How does a small protein grip a surface where greasy side chains sit right beside charged ones? Covering the first kind is usually favorable, while covering the second costs energy unless a partner replaces the lost water. That was the problem posed by a site spanning a helix and neighboring strands of an HTH asnC-type domain-containing protein from the TACK group.

Here is the target: MAMMRAHDASNRRELDEELLRILEEDCTLTYQEMARRVGRSLWAVRYRVEALRRSGAIKGCRAAVDYKSMGYDKVVLFFNIPPEHMREALEFMKSQSIIKSISMISGDKRFVVTMVGKSIDDIRKFIVDNLTKYKIYDAELDIVIDEIK

And here is the starting minibinder: MRRITFREFLRDHARIGPDHVIVRLEPEEVERLGELLREDGVSPEAVVRLAEDEIEIKSPPFRSDEEAEHFALQTFLLVLFAQMELRAEAARQ

Folding the sequences together gives this model.
Amino acid sequence: MAMMRAHDASNRRELDEELLRILEEDCTLTYQEMARRVGRSLWAVRYRVEALRRSGAIKGCRAAVDYKSMGYDKVVLFFNIPPEHMREALEFMKSQSIIKSISMISGDKRFVVTMVGKSIDDIRKFIVDNLTKYKIYDAELDIVIDEIK
Amino acid sequence: MRRITFREFLRDHARIGPDHVIVRLEPEEVERLGELLREDGVSPEAVVRLAEDEIEIKSPPFRSDEEAEHFALQTFLLVLFAQMELRAEAARQ
Repeated sequence: MAMMRAHDASNRRELDEELLRILEEDCTLTYQEMARRVGRSLWAVRYRVEALRRSGAIKGCRAAVDYKSMGYDKVVLFFNIPPEHMREALEFMKSQSIIKSISMISGDKRFVVTMVGKSIDDIRKFIVDNLTKYKIYDAELDIVIDEIK
Repeated sequence: MRRITFREFLRDHARIGPDHVIVRLEPEEVERLGELLREDGVSPEAVVRLAEDEIEIKSPPFRSDEEAEHFALQTFLLVLFAQMELRAEAARQ
């Protein structure tokens, strides 16, 4: 029983990983299309994907947008936030559509965000007008010239 | 051009007065900073080029050290944008 439970868990992990890989490439696939690709029943695939969604392993489905082709600009901002402002600043930034990603990283600048705006001026105004009240420091900015992948 | 931190900016590149900040940078950075200020609609009389490497940005009198530091932080972020734009221009050439 323990050996069969270990094999069942391993098989489930392998199925989960393949489903996640497939969804990462194209999250618009139907459960039927996914089932065909992994060689499993529709029921098994639906069950696992819904379980992965409930657990938070699948955070959503999003288009990969080429904003540069649309004439938009993209900036990478590295910075630190004083502890007394951290929760408030992160909550604010999470709600802002101009901010496309927020990561806490291991470097001297603890946070990195990516921002997309209609112009560099729009991104500048957003940062100057909205982030200075959180007393962000050690800020560093770069324009994304090209996105290779 | 050399990347700078806000602490380095305050120590080495800025002087904060009761109603202004004076910024000292490389001449091309000062020129670009002046251009950004004009693009943002800052009044011409509030921006004074003191030298090729020095620019004064005027404000209503600061009511507190916190208000002065806030203005300096905003100025610093504009400096970062000026530097970033100059780097981007160089990279495209």

Every structure I describe came from a model, and every effect on binding was predicted from those structures, with nothing measured. Each variant was built on the best design so far, which I call the template, and compared with it. Mutations are always in the 93-residue binder, and residues numbered above 93 always belong to the target.

We begin with R3Y and E39H together. The binder's Arg3, in a loop, formed salt bridges with Glu140 and Asp142, while its Glu39, on helix 2, sat near the like-charged Asp121. The pair scored below the template. The variant could not be placed reliably on the target; losing the salt bridges may have mattered, but neither mutation was tested alone.

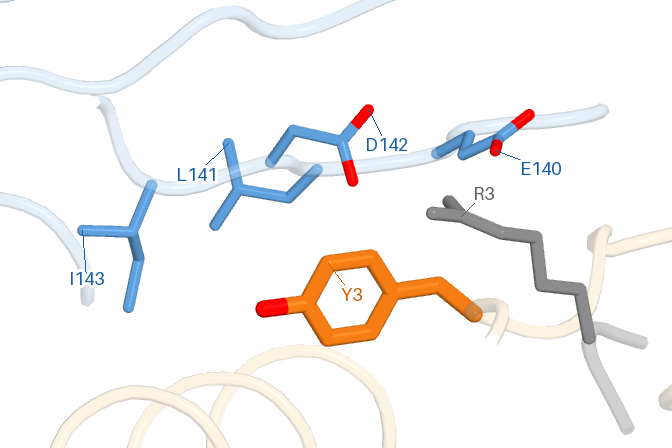
R3Y beside target residues Glu140, Leu141, Asp142 and Ile143, with the old side chain in gray, the new one in orange and the target's residues in blue. Dashes in these pictures mark polar contacts in a single prediction; the text goes by what most predictions agree on, which may be fewer bonds.

L78F changed a leucine on binder helix 3 that rested against Arg124. This was predicted to be harmful. No trustworthy binding arrangement emerged, so I have no contacts to explain why.

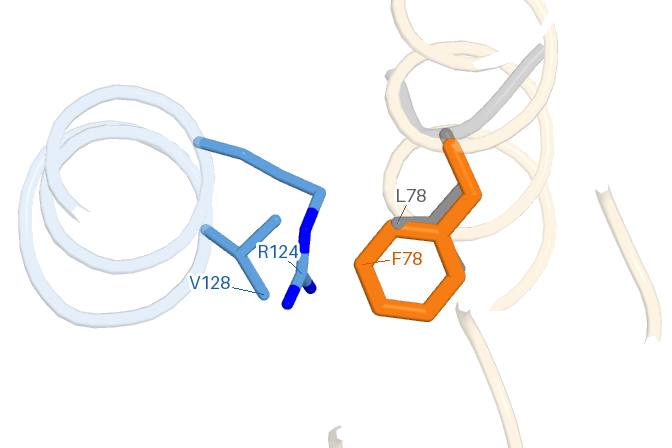
L78F with target residues Arg124 and Val128.

The next variant combined L78E, at that same contact with Arg124, and F81A. The binder's Phe81, a turn further along, nestled among Ile120, Ile123, Arg124, Ile127 and Leu141. The modelled interaction got weaker, and the binder's placement became uncertain. Stripping away so much nonpolar surface was a plausible cause, though the two effects could not be separated.

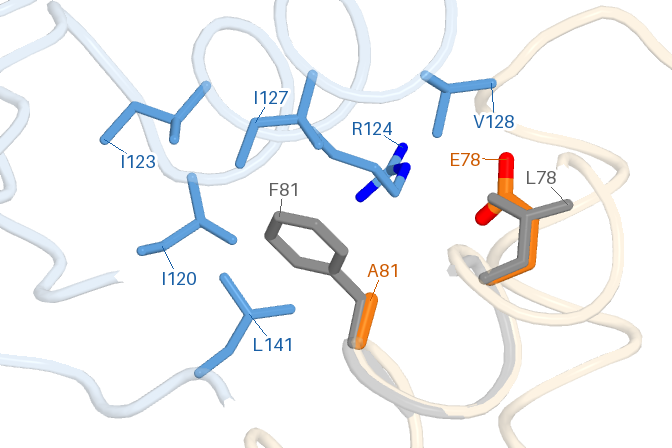
F81A and L78E, laid onto the template's pose, with target residues Ile120, Ile123, Arg124, Ile127, Val128 and Leu141.

What about F81L alone, which put leucine into that same cluster? It scored below the template, again without a dependable pose. My inference is that being hydrophobic was insufficient here, and that the broad ring filled the space better.

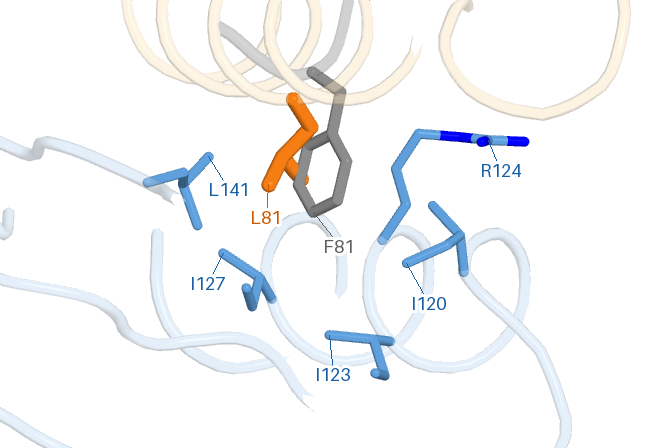
F81L, laid onto the template's pose, among target residues Ile120, Ile123, Arg124, Ile127 and Leu141.

F76S replaced another helix 3 phenylalanine, one that only grazed Ala139. It was predicted to be harmless, and the template stayed as it was. The serine made no lasting contact, and binder Met84 lost touch with target Val75. Apparently this ring had contributed little to the interface.

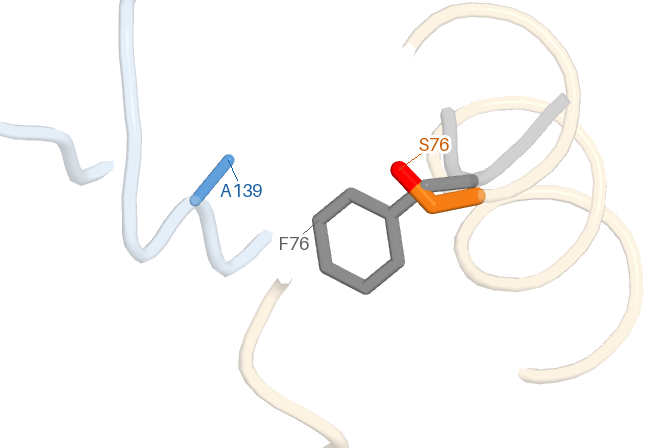
F76S near target residue Ala139.

With L77I, a helix 3 leucine lying against Val128 became its isomer. This variant scored far above the template and took its place. Binder Ile77 kept Val128 and also reached Ile127; elsewhere, binder Asp40 gained contact with Lys125, while Met84 left target Val75. Isoleucine branches closer to the backbone, which probably fitted it more snugly against the target helix.

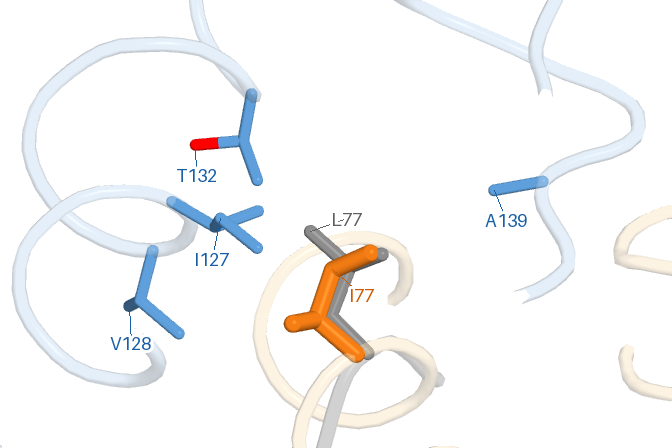
L77I with target residues Ile127, Val128, Thr132 and Ala139.

Next door, L78Y exchanged the leucine on Arg124 for tyrosine. The modelled interaction got stronger, so the template now carried Ile77 and Tyr78. The tyrosine spanned Arg124 and Val128, and that wider coverage may have outweighed binder Asp40 coming near the like-charged Asp121. Why had phenylalanine fared differently? The hydroxyl might suit this partly polar spot, but phenylalanine was tried beside Leu77, so the neighbor could also have been responsible.

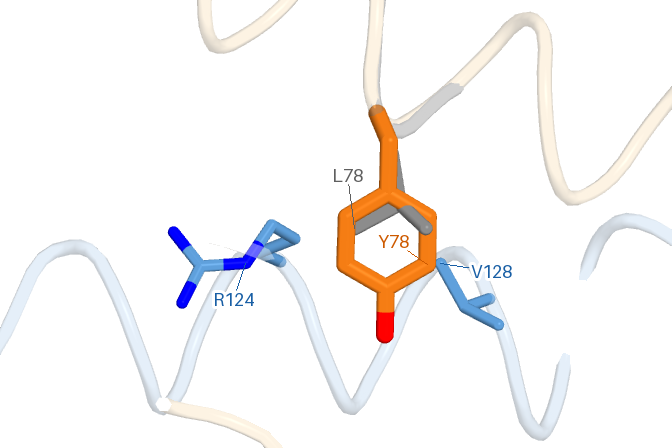
L78Y with target residues Arg124 and Val128.

Then came R38V with I77L. Binder Arg38, on helix 2, had no persistent partner on the target, whereas Ile77 touched Ile127 and Val128. The combination was expected to hurt badly. The valine made no regular contact either, and the leucine held only Val128. Given the earlier single mutation at position 77, losing Ile127 was the likely cause.

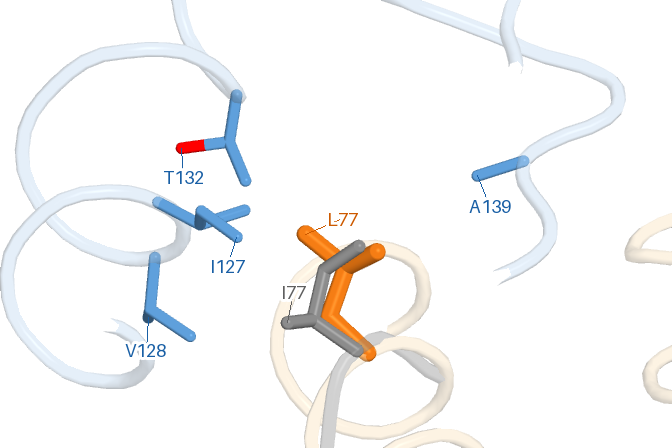
I77L with target residues Ile127, Val128, Thr132 and Ala139.

Q74W put tryptophan in place of a helix 3 glutamine that lay across Val128 and Thr132. It scored far below the template. The new ring kept Val128 but lost Thr132, suggesting that a bulky, rigid group could not follow the surface as the glutamine had.

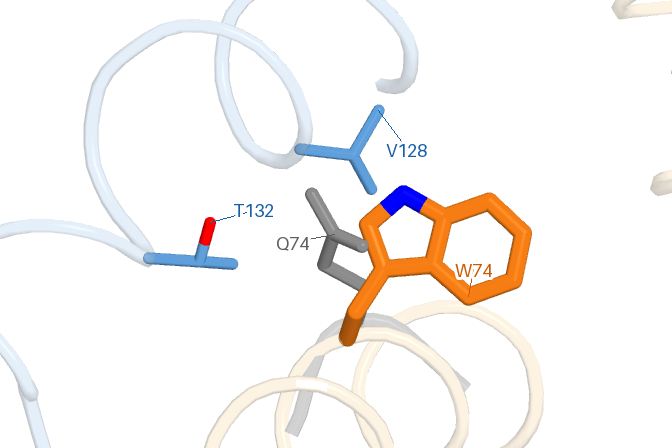
Q74W with target residues Val128 and Thr132.

Near the end of helix 3, R87K swapped one positive residue for another. The arginine had made a salt bridge with Asp142 and a hydrogen bond to the backbone of Leu141. The swap was predicted to be harmful. Lysine maintained neither interaction, and binder Met84 lost Ile120, although Arg3 settled against Glu140. Charge alone seemed insufficient without arginine's reach and its fan of hydrogen bond donors.

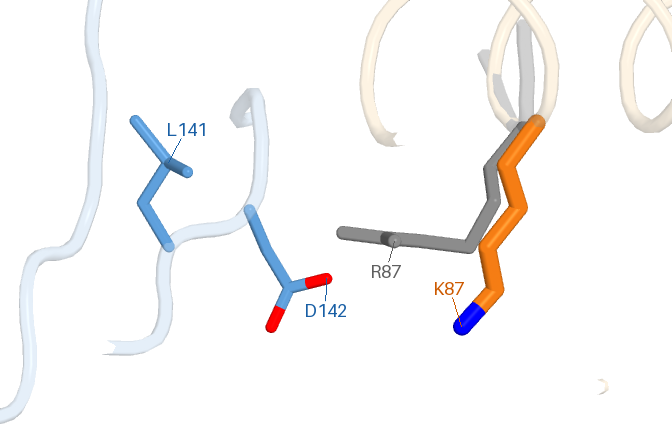
R87K with target residues Leu141 and Asp142.

L73F enlarged a helix 3 leucine that touched Thr132 and Lys135. The modelled interaction got much weaker. Phenylalanine retained Thr132 and traded Lys135 for Ile136 and Tyr137, while binder His70 lost its hydrogen bond to Thr132. The ring probably won its new neighbors by disturbing the existing fit.

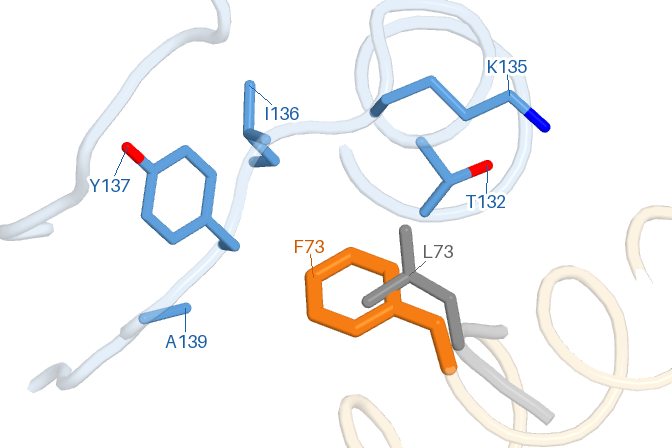
L73F among target residues Thr132, Lys135, Ile136, Tyr137 and Ala139.

Q74H offered histidine in place of the glutamine on Val128 and Thr132. This was predicted to be very harmful. Like tryptophan, histidine touched only Val128. The binder also lost the hydrogen bond from His70 to Thr132 and the contact of Leu80 with Leu141, though Asp40 moved clear of Asp121. Since both rings gave up Thr132, glutamine's flexible shape probably mattered more than size alone.

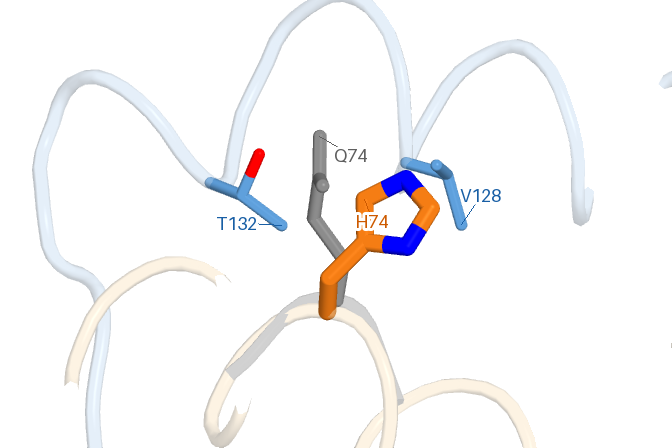
Q74H with target residues Val128 and Thr132.

A90R introduced arginine at the far end of helix 3, where alanine had no regular contact with the target. The variant scored about level with the template and was not kept. The arginine found no stable partner either, presumably because it lay outside the interface.

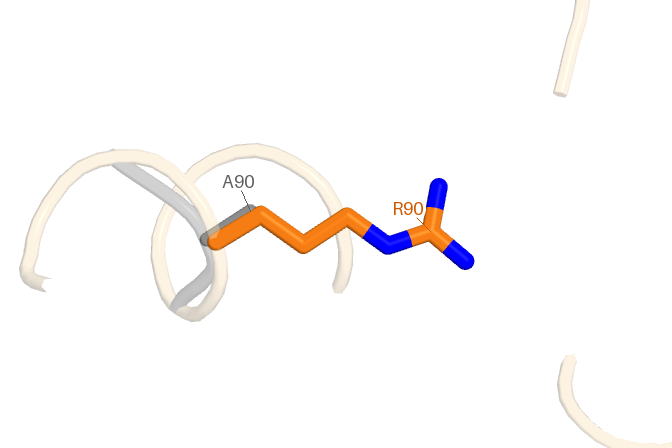
A90R, with no target residue close enough to be drawn.

Another variant paired L36G on helix 2 with E66D on helix 3. Binder Leu36 had leaned on Arg124, and Glu66 had formed a salt bridge with Lys135. Together they were predicted to be harmless, leaving the template unchanged. The glycine's backbone hydrogen-bonded to Arg124, while the shorter aspartate only brushed Lys135. Binder Glu39 also gave up a salt bridge with Arg124 and moved against Asp121. Gains and losses may have cancelled.

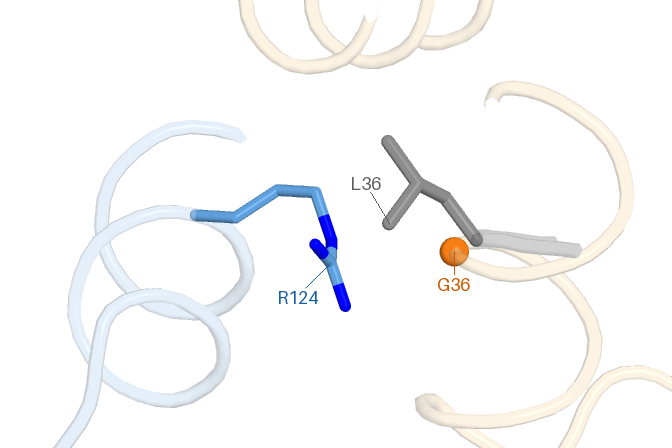
L36G beside target residue Arg124.

L36A and E39R both fell on helix 2, where the leucine touched Arg124 and the glutamate bridged to Arg124 while lying near Asp121. This pair was expected to help, and it became the template. The alanine made only glancing contact with Arg124, and binder Arg39 formed a salt bridge with Asp121, despite approaching the positive Arg124. Elsewhere in the binder, Met84 regained target Val75, Asp40 left Lys125, and Glu85 lost both its proximity to Asp121 and its bridge with Arg124. Turning repulsion at Asp121 into attraction was a plausible reason, but neither mutation was isolated.

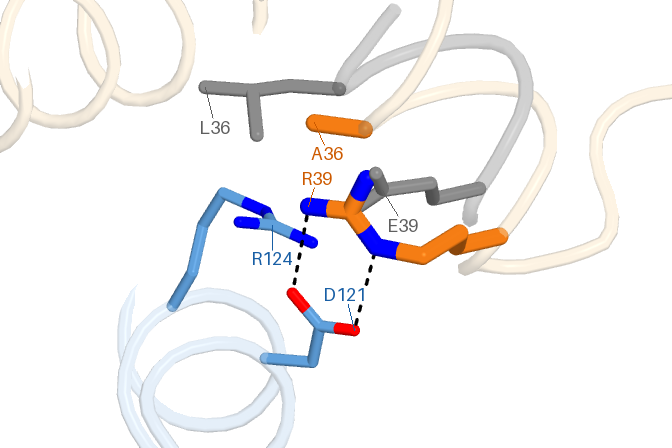
E39R and L36A with target residues Asp121 and Arg124.

That design, carrying L36A, E39R, L77I and L78Y, was the best overall and scored far above the start.

Here is its sequence: MRRITFREFLRDHARIGPDHVIVRLEPEEVERLGEALRRDGVSPEAVVRLAEDEIEIKSPPFRSDEEAEHFALQTFIYVLFAQMELRAEAARQ

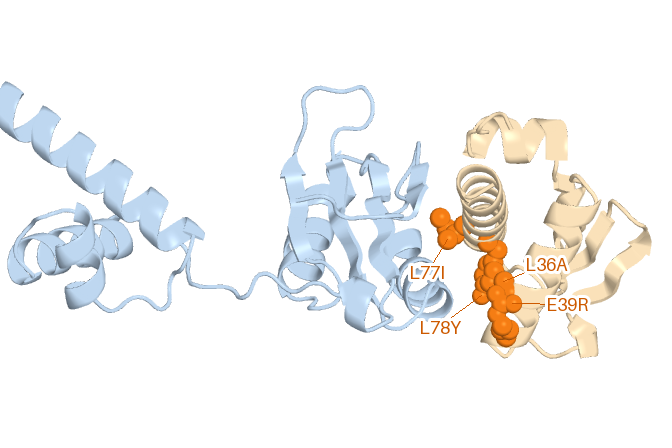
The final complex, with the target in pale blue, the binder in pale orange and the side chains that differ from the start as orange spheres.

So what did this target want from a binder? The predictions favored a hydrophobic face on helix 3, with isoleucine at 77 against Ile127 and Val128, tyrosine beside it at 78 across Arg124 and Val128, and phenylalanine at 81 between the target helix and Leu141. Binder Leu80 and Met84 continued that face toward the strands, though neither was varied.

Around this core, they favored leucine at 73 and glutamine at 74 against Thr132, and arginine at 87 for Asp142 and the Leu141 backbone. Arginines at 3 and 39 faced acidic target residues, and a small side chain sufficed at 36, although that evidence came only from paired mutations. The things to avoid were rings at 73 or 74, a smaller side chain at 81, and the assumption that leucine can stand in for isoleucine, or lysine for arginine.